# A nanobody against programmed cell death protein 5

The target, programmed cell death protein 5: MADEELEALRRQRLAELQAKHGDPGDAAQQEAKHREAEMRNSILAQVLDQSARARLSNLALVKPEKTKAVENYLIQMARYGQLSEKVSEQGLIEILKKVSQQTEKTTTVKFNRRKVMDSDEDDDY

The starting nanobody: QVQLVESGGALVQPGGSLRLSCAASGFHVSYWAMRWYRQAPGKEREWVAGMRPDDDYTSYEDSVKGRFTISRDDARNTVYLQMNSLKPEDTAVYYCNVKILRDYWGQGTQVTVSS

This is the structural model for those sequences.
């Protein structure tokens, strides 16, 4: 009689069940991902006109990394009050050119220099 | 529809404290940078304090650093300005602000610091 064999079997079964069901940390991560996605979609809906949003959706099918970089740029600009009108399809094309030249860096530095700045004065940097 | 409603302005003595509130509707205060401005009689509106949307980082105009604190209650969708060690030069109408393509302002709340 091997109590050790039974214990090993129980450990293996427990590991299999944890792998199938995931752990509580995975459920929290999934909810955080949903909340971030909801935030991102809410912001993009506020700052893109209909044609720009359609173009970005089409681009996501072909170039998902470039699309993500453009979305990050737009969301960052929007949340800090750096956009003054909805981005049109033509405005999106201009942003796409900028993002193609750089992957995702420059705008974050400008936003962080004074942290939360008066929205009207950012252009001097 | 985006709305901001400020409250809490009062007449206080020098050295006193006040807390201003900005109740927001039509957007989540945690998604967008939130700011306080003030305008004294005969002066331009000036930025006072701001709060970043992501990490709650705050910044302040030099003359109020160490005396004023901006904070946020996401459950109530409300932004606060705690004002301590008030001086007569803090007398102004205080405005809450968010920029979502355009600037949105509340009606303002009057703070008067006088003996």
């Amino acid at each position: 009689m091997a109590d050790e064999e039974l214990e090993a079997l129980r450990r293996q079964r427990l590991a299999e069940l944890q792998a199938k069901h995931g752990d509580p940390g995975d459920a929290a991560q999934q909810e955080a991902k949903h909340r971030e996605a909801e935030m991102r979609n809410s912001i993009l809906a506020q700052v893109l006109d209909q044609s720009a949003r359609a173009r970005l959706s089409n681009l996501a099918l072909v170039k998902p990394e470039k699309t993500k970089a453009v979305e990050n740029y737009l969301i960052q600009m929007a949340r800090y009050g750096q956009l003054s009108e909805k981005v049109s399809e033509q405005g999106l094309i201009e942003i796409l050119k900028k993002v193609s030249q750089q992957t995702e860096k420059t705008t974050t530095v400008k936003f962080n220099r004074r942290k939360v700045m008066d929205s009207d004065e950012d252009d001097d940097y | 529809q985006v709305q901001l409603v400020e409250s809490g302005g009062a007449l206080v003595q020098p050295g006193g404290s006040l807390r201003l509130s900005c109740a927001a509707s039509g957007f989540h205060v945690s998604y967008w940078a939130m700011r306080w401005y003030r305008q004294a009689p005969g002066k331009e509106r000036e930025w006072v304090a701001g709060m970043r949307p992501d990490d709650d980082y705050t910044s302040y105009e030099d003359s109020v650093k160490g005396r004023f604190t901006i904070s946020r209650d996401d459950a109530r969708n409300t932004v606060y300005l705690q004002m301590n060690s008030l001086k007569p030069e803090d007398t102004a109408v205080y405005y809450c602000n968010v920029k979502i393509l355009r600037d949105y302002w509340g009606q303002g709340t009057q703070v008067t610091v006088s003996s």

The site on the target takes in a helical face around Met39, Ile43 and Gln46, a helix end at Ala78 to Tyr80 that leads into a short strand at Ser84 to Lys86, and the region around Met117 with the acidic tail beyond it. Both chains are numbered sequentially, so nanobody positions are not Kabat or IMGT numbers. All structures and binding effects here come from computation, not measurement. Each mutant is made from, and compared with, the best design so far, called the parent sequence.

## The CDR1 backbone and the CDR3 flank

The first mutant is A33D/L101Q. Binder Ala33 makes a backbone-to-backbone hydrogen bond with target Arg79, while binder Leu101 lies against target Val47 and Leu83 through Lys86. This variant is predicted to lose much of its affinity, and no reliable binding mode emerges. Burying a charge or losing a hydrophobic contact could be responsible, but the two cannot be separated.

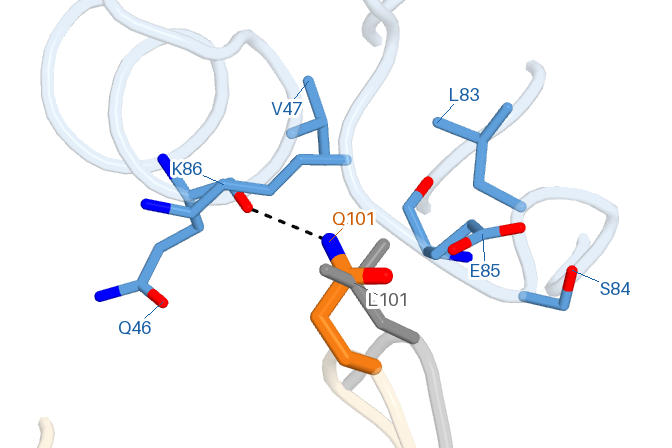
L101Q beside target Val47 and Leu83 to Lys86, with the old side chain gray, the new one orange and target residues blue. Here and below, any dashes link polar atoms that lie close in one sampled model; the text follows the consensus of the predictions, so the two can differ.

In G50S/D103N, binder Gly50 only grazes target Val116, and binder Asp103 hydrogen-bonds to target Ser119 while sitting near Asp120. Predicted affinity improves, and this becomes the parent sequence. The nanobody shifts, with neither new residue holding a steady contact. Relief of repulsion between the aspartates is plausible, though either replacement could contribute.

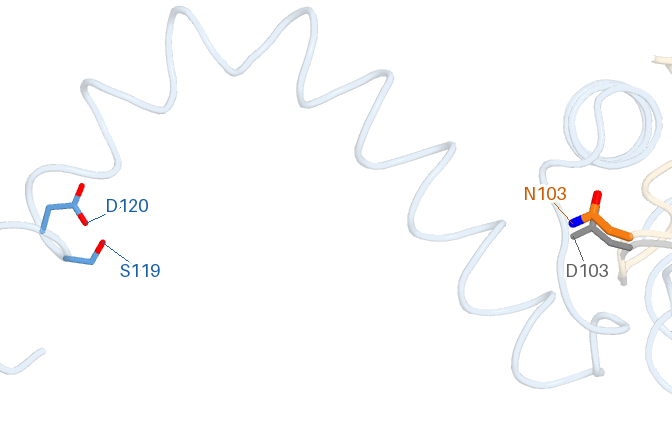
D103N beside target Ser119 and Asp120.

## Around the target helices and Gly81

W32Q replaces a CDR1 tryptophan that rests on target Ile43, Gln46, Ala78 and Arg79. Carrying it, the binder forms a far weaker predicted interaction than the parent sequence. Glutamine only brushes the patch, and binder Ser30 loses its backbone hydrogen bond to target Arg79. A flexible amide probably cannot cover this surface as a ring does.

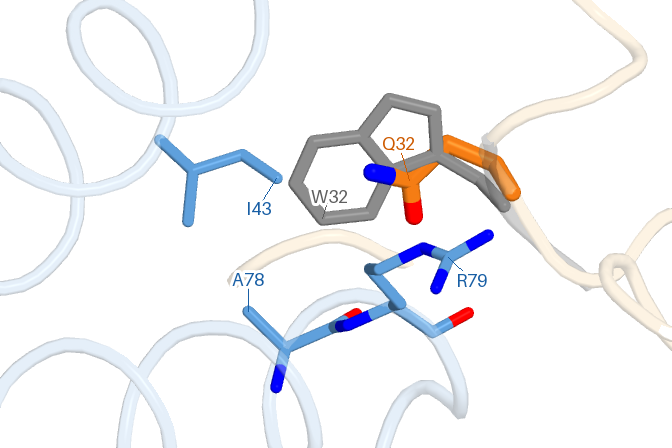
W32Q beside target Ile43, Ala78 and Arg79, with the parent laid onto the mutant's pose.

K99I changes a CDR3 lysine that lies against target Gly81 and hydrogen-bonds to its backbone and to Ser84. After this replacement, the binder is expected to show a loss in affinity. Isoleucine keeps the Gly81 contact but makes neither bond, suggesting that the lysine's polar tip matters.

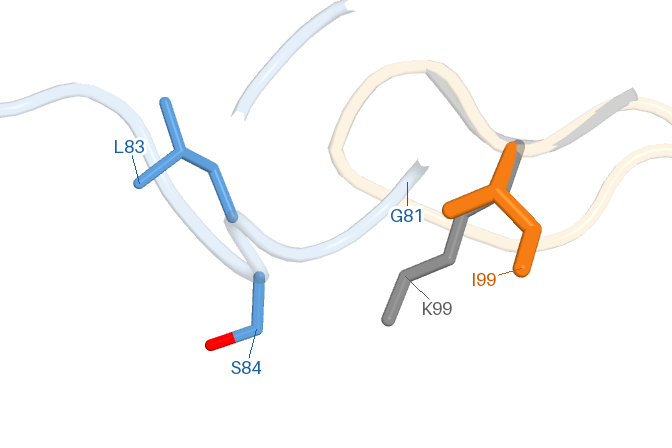
K99I beside target Gly81, Leu83 and Ser84.

W32E puts an acid in place of the tryptophan covering target Ile43 and Ala78. With it, computed affinity falls sharply, and the nanobody cannot be placed with confidence. The likely cost is losing the ring while stripping water from a carboxylate against nonpolar side chains.

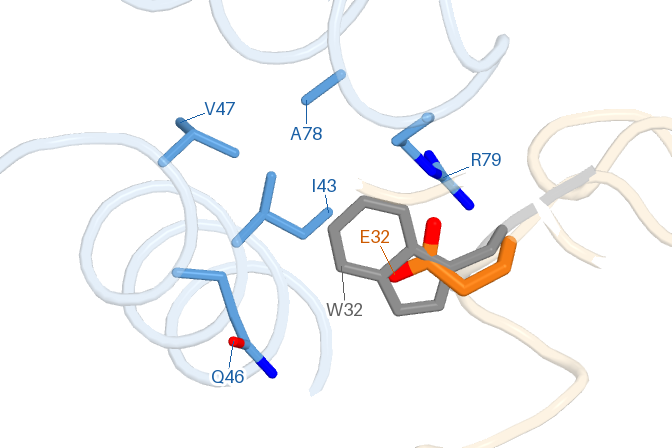
W32E laid onto the parent's pose, beside target Ile43, Gln46, Ala78 and Arg79.

Y31H alters the neighboring tyrosine, which touches target Met39 and Ser42 and bonds through its backbone to Arg79. In this model, it appears to leave the binder worse at binding. Histidine retains Met39 and the backbone bond but loses Ser42, perhaps because its ring is smaller.

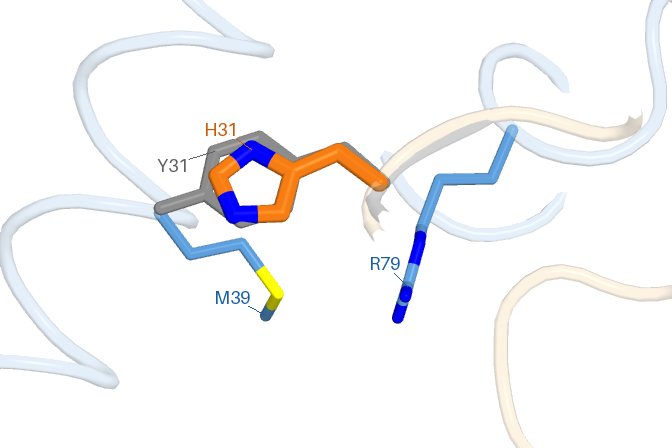
Y31H beside target Met39 and Arg79, with the parent laid onto the mutant's pose.

D54Y replaces a CDR2 aspartate that hydrogen-bonds to target Tyr80. The variant is predicted to lose affinity. Tyrosine leans on target Arg79, but the backbone bonds from binder Ser30 and Ala33 to that arginine disappear, so the added bulk seems to disturb the seating of CDR1.

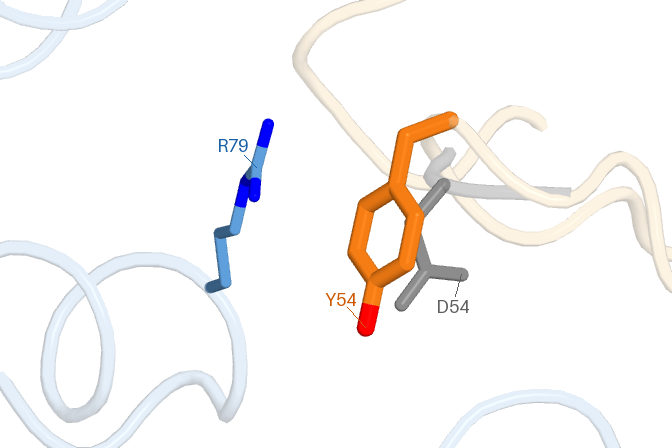
D54Y beside target Arg79, with the parent laid onto the mutant's pose.

W32Y exchanges the tryptophan on target Ile43, Gln46, Ala78 and Arg79 for another aromatic residue. The modelled interaction is stronger than that of the parent sequence, and the replacement is carried forward. Tyrosine keeps all of that packing except against Gln46. The smaller ring may fit more comfortably, but these contacts alone do not explain the gain.

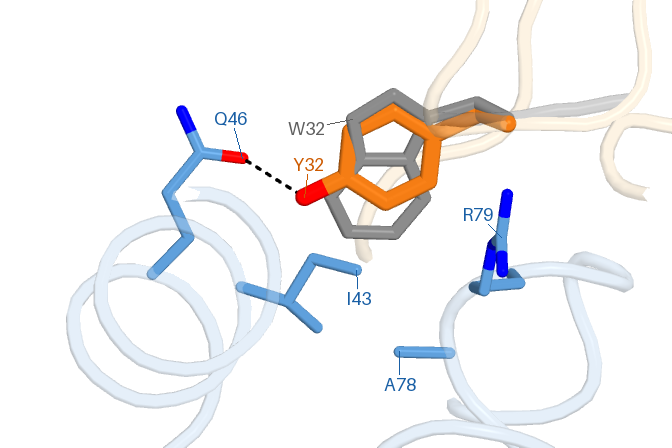
W32Y beside target Ile43, Gln46, Ala78 and Arg79, with the parent laid onto the mutant's pose.

## The target strand and the approach to the tail

L101A trims the CDR3 leucine lying on target Val47 and Leu83 through Lys86. After this replacement, the binder shows a predicted gain in affinity, and Ala101 joins the parent sequence. Alanine still touches target Glu85 and Lys86 and adds a backbone-to-backbone hydrogen bond with Glu85. Binder Gly26 and Tyr37 also gain bonds to target Gln46 and Ser119, respectively. A short side chain probably lets the loop approach the strand more closely.

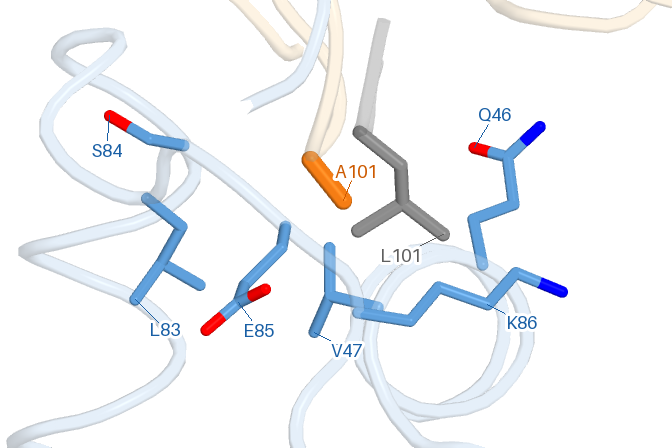
L101A beside target Val47 and Leu83 to Lys86.

R35W replaces a binder arginine that now hydrogen-bonds to target Ser119. With it, predicted affinity falls steeply. Tryptophan merely skims target Tyr80 and Gly81, the nanobody moves, and binder Gly26 and Ser30 lose their backbone bonds to the target. A rigid, neutral ring seems a poor substitute for a flexible cation near the acidic tail.

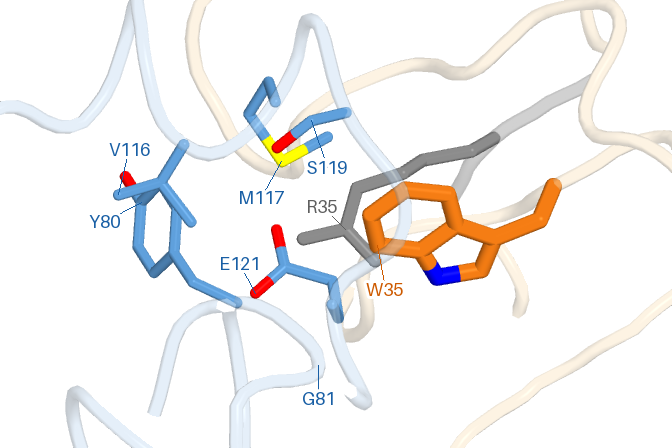
R35W beside target Tyr80, Gly81, Met117 and Ser119.

## CDR2 near Met117 and CDR1 near Gln46

Y57I changes a CDR2 tyrosine resting on target Met117. In this model, the binder appears little better or worse at binding, so the parent sequence stays. Isoleucine makes no lasting contact, which suggests that the tyrosine contributes little.

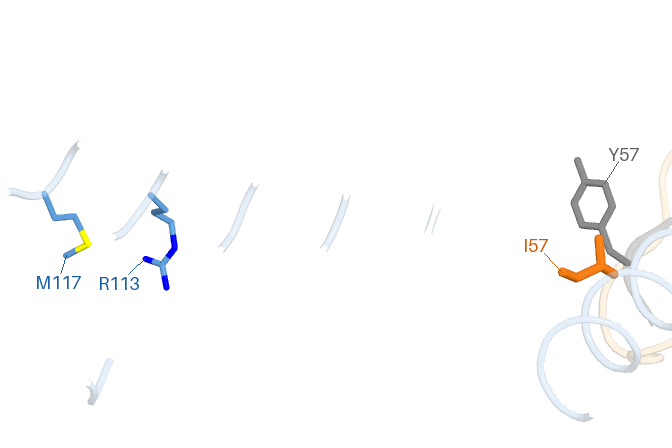
Y57I with target Arg113 and Met117.

Y32F removes the hydroxyl from binder Tyr32, which in the current parent sequence sits on target Ile43 and Ala78 and also hydrogen-bonds to Gln46. The variant suffers a large predicted loss of affinity. Phenylalanine still covers the patch but cannot make that bond, and the backbone bonds from binder Gly26 and Ser30 go too. Tyrosine and tryptophan both combine a ring with a hydrogen-bond donor, which may be what this position needs.

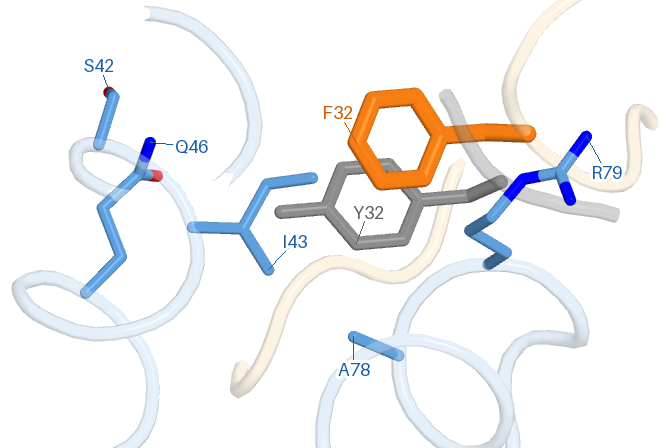
Y32F beside target Ile43, Gln46, Ala78 and Arg79.

R52L replaces a CDR2 arginine that contacts target Tyr80 and Met117, close to the like charge of target Arg113. Predicted affinity is essentially unaltered, and the replacement is not kept. Leucine touches all three, while binder Tyr37 loses its bond to target Ser119. Any relief of repulsion may be small or offset by that loss.

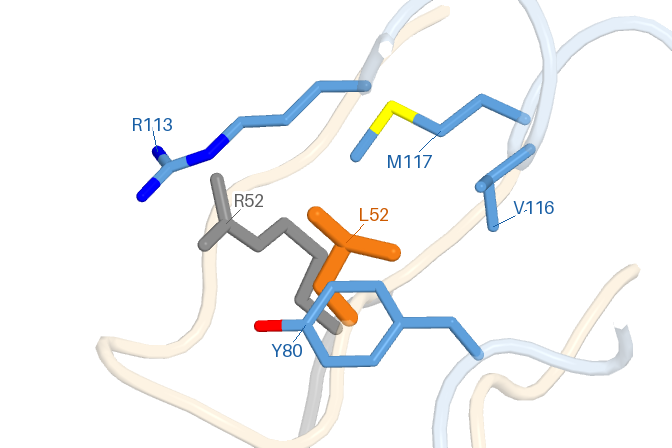
R52L beside target Tyr80, Arg113 and Met117.

Y57P puts proline in place of the tyrosine on target Met117. Carrying it, the binder forms a modelled interaction that roughly matches that of the parent sequence, which is retained. Proline has no stable target contact, but binder Asp56 picks up a hydrogen bond to target Tyr80. This part of the loop appears adaptable.

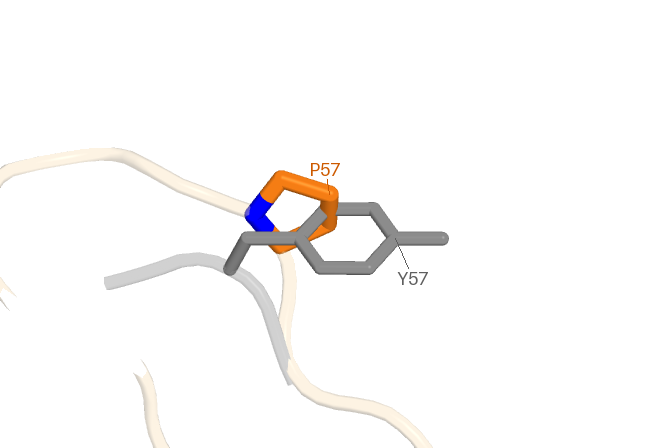
Y57P with the parent laid onto the mutant's pose and no target residue near enough to draw.

## The loops around Arg79, Tyr80 and Gly81

Y31R/A33G changes two binder residues whose backbones bond to target Arg79; the tyrosine also covers target Met39, Ser42 and Ile43. After both replacements, the binder is expected to show a large loss in affinity. No convincing complex is found. A charge on the helical face or a looser backbone could each unseat CDR1, and neither is tested alone.

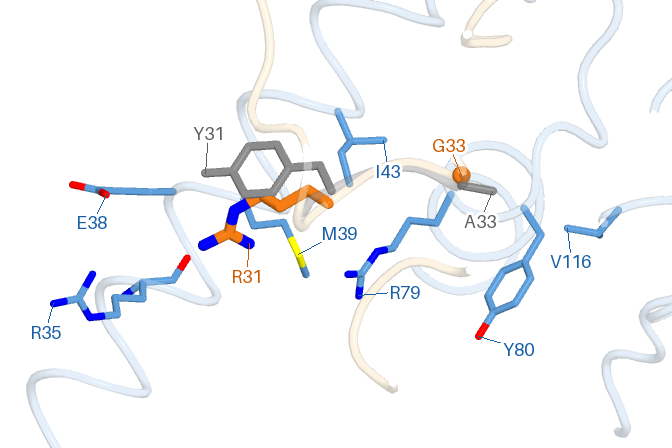
Y31R/A33G laid onto the parent's pose, beside target Met39, Ile43, Arg79 and Tyr80.

K99L/A101L replaces binder Lys99, now salt-bridged to target Asp120, and Ala101, with its backbone bond to target Glu85. With this pair, computed affinity falls a long way. The pose shifts, and although the leucines lie against target Gly81 and the Val47 patch, both polar links are gone. That agrees with K99I and L101A, though each leucine's share of the loss is unknown.

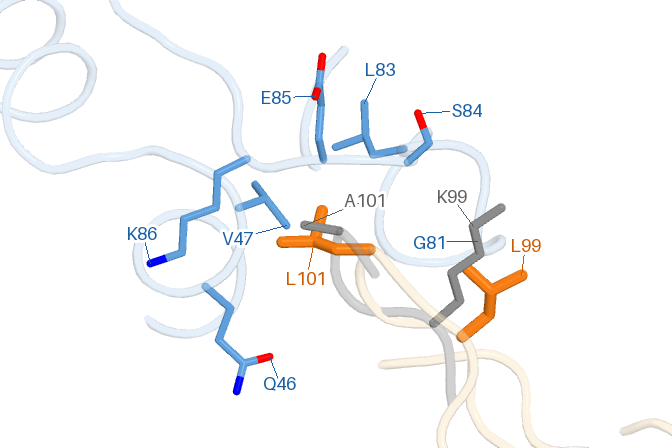
K99L/A101L beside target Val47, Gly81 and Leu83 to Lys86.

Y32K/S59P removes the binder ring that meets target Ile43, Ala78 and Gln46, along with a CDR2 serine touching target Met117. In this model, the pair appears to leave the binder far worse at binding, with no dependable placement on the target. Losing the ring fits the other results at position 32, but proline could also distort CDR2.

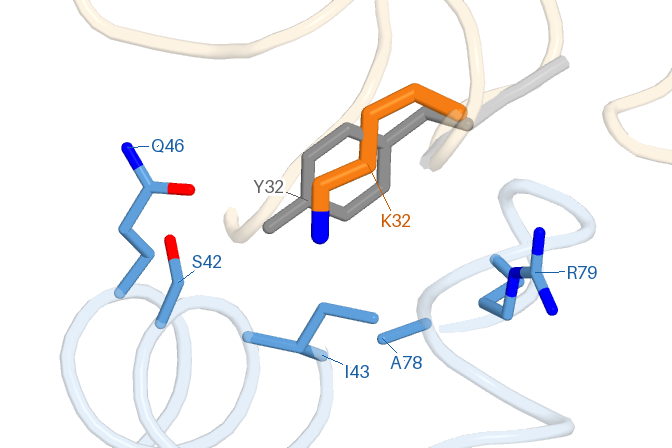
Y32K laid onto the parent's pose, beside target Ile43, Gln46 and Ala78.

R52Y puts a ring in place of the binder arginine on target Tyr80 and Met117. The variant is predicted to keep about the same affinity and is not adopted. In a shifted pose, tyrosine retains Tyr80 and bonds to target Glu4, while binder Tyr57 reaches target Arg11. These gains may simply balance losing the Met117 contact and the bond from binder Tyr37 to target Ser119.

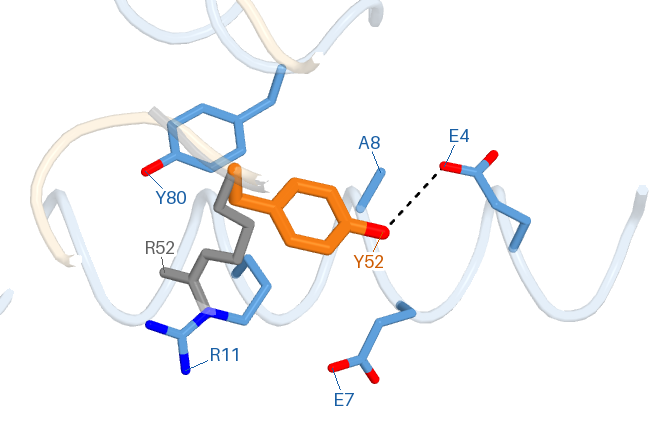
R52Y beside target Glu4, Arg11 and Tyr80, with the parent laid onto the mutant's pose.

## The interface as a whole

The best design carries W32Y/G50S/L101A/D103N and is predicted to bind far better than the starting nanobody, through a confidently modelled interface.

Its sequence: QVQLVESGGALVQPGGSLRLSCAASGFHVSYYAMRWYRQAPGKEREWVASMRPDDDYTSYEDSVKGRFTISRDDARNTVYLQMNSLKPEDTAVYYCNVKIARNYWGQGTQVTVSS

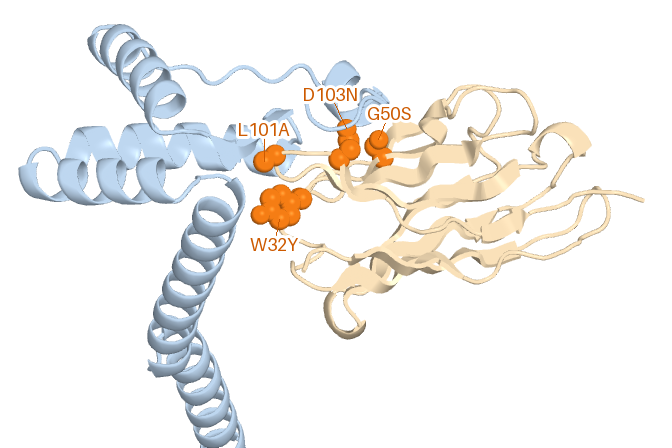
The final complex, with the target pale blue, the binder pale orange and side chains that differ from the start as orange spheres.

The predictions favor a binder whose CDR1 holds target Arg79 through the backbone of residues 30, 31 and 33, with tyrosines at 31 and 32 covering the helical face. Position 32 is especially demanding, apparently needing both a ring and a polar group. In CDR3, they favor lysine at 99, able to reach target Asp120, and a small residue at 101 that lets the backbone meet target Glu85. Binder Arg35 and Asp54 are worth keeping for their polar links to target Ser119 and Arg79. Binder Ser50 and Asn103 are supported only as a pair, and in the final model they bond to the backbones of target Met117 and Asp122.

Binder positions 52 and 57 tolerate the replacements tried without a clear predicted gain. What the predictions discourage is a nonaromatic or purely hydrophobic residue at 32, a bulky ring at 35 or 54, and trading the hydrogen bonds and charge of CDR3 for hydrophobic bulk.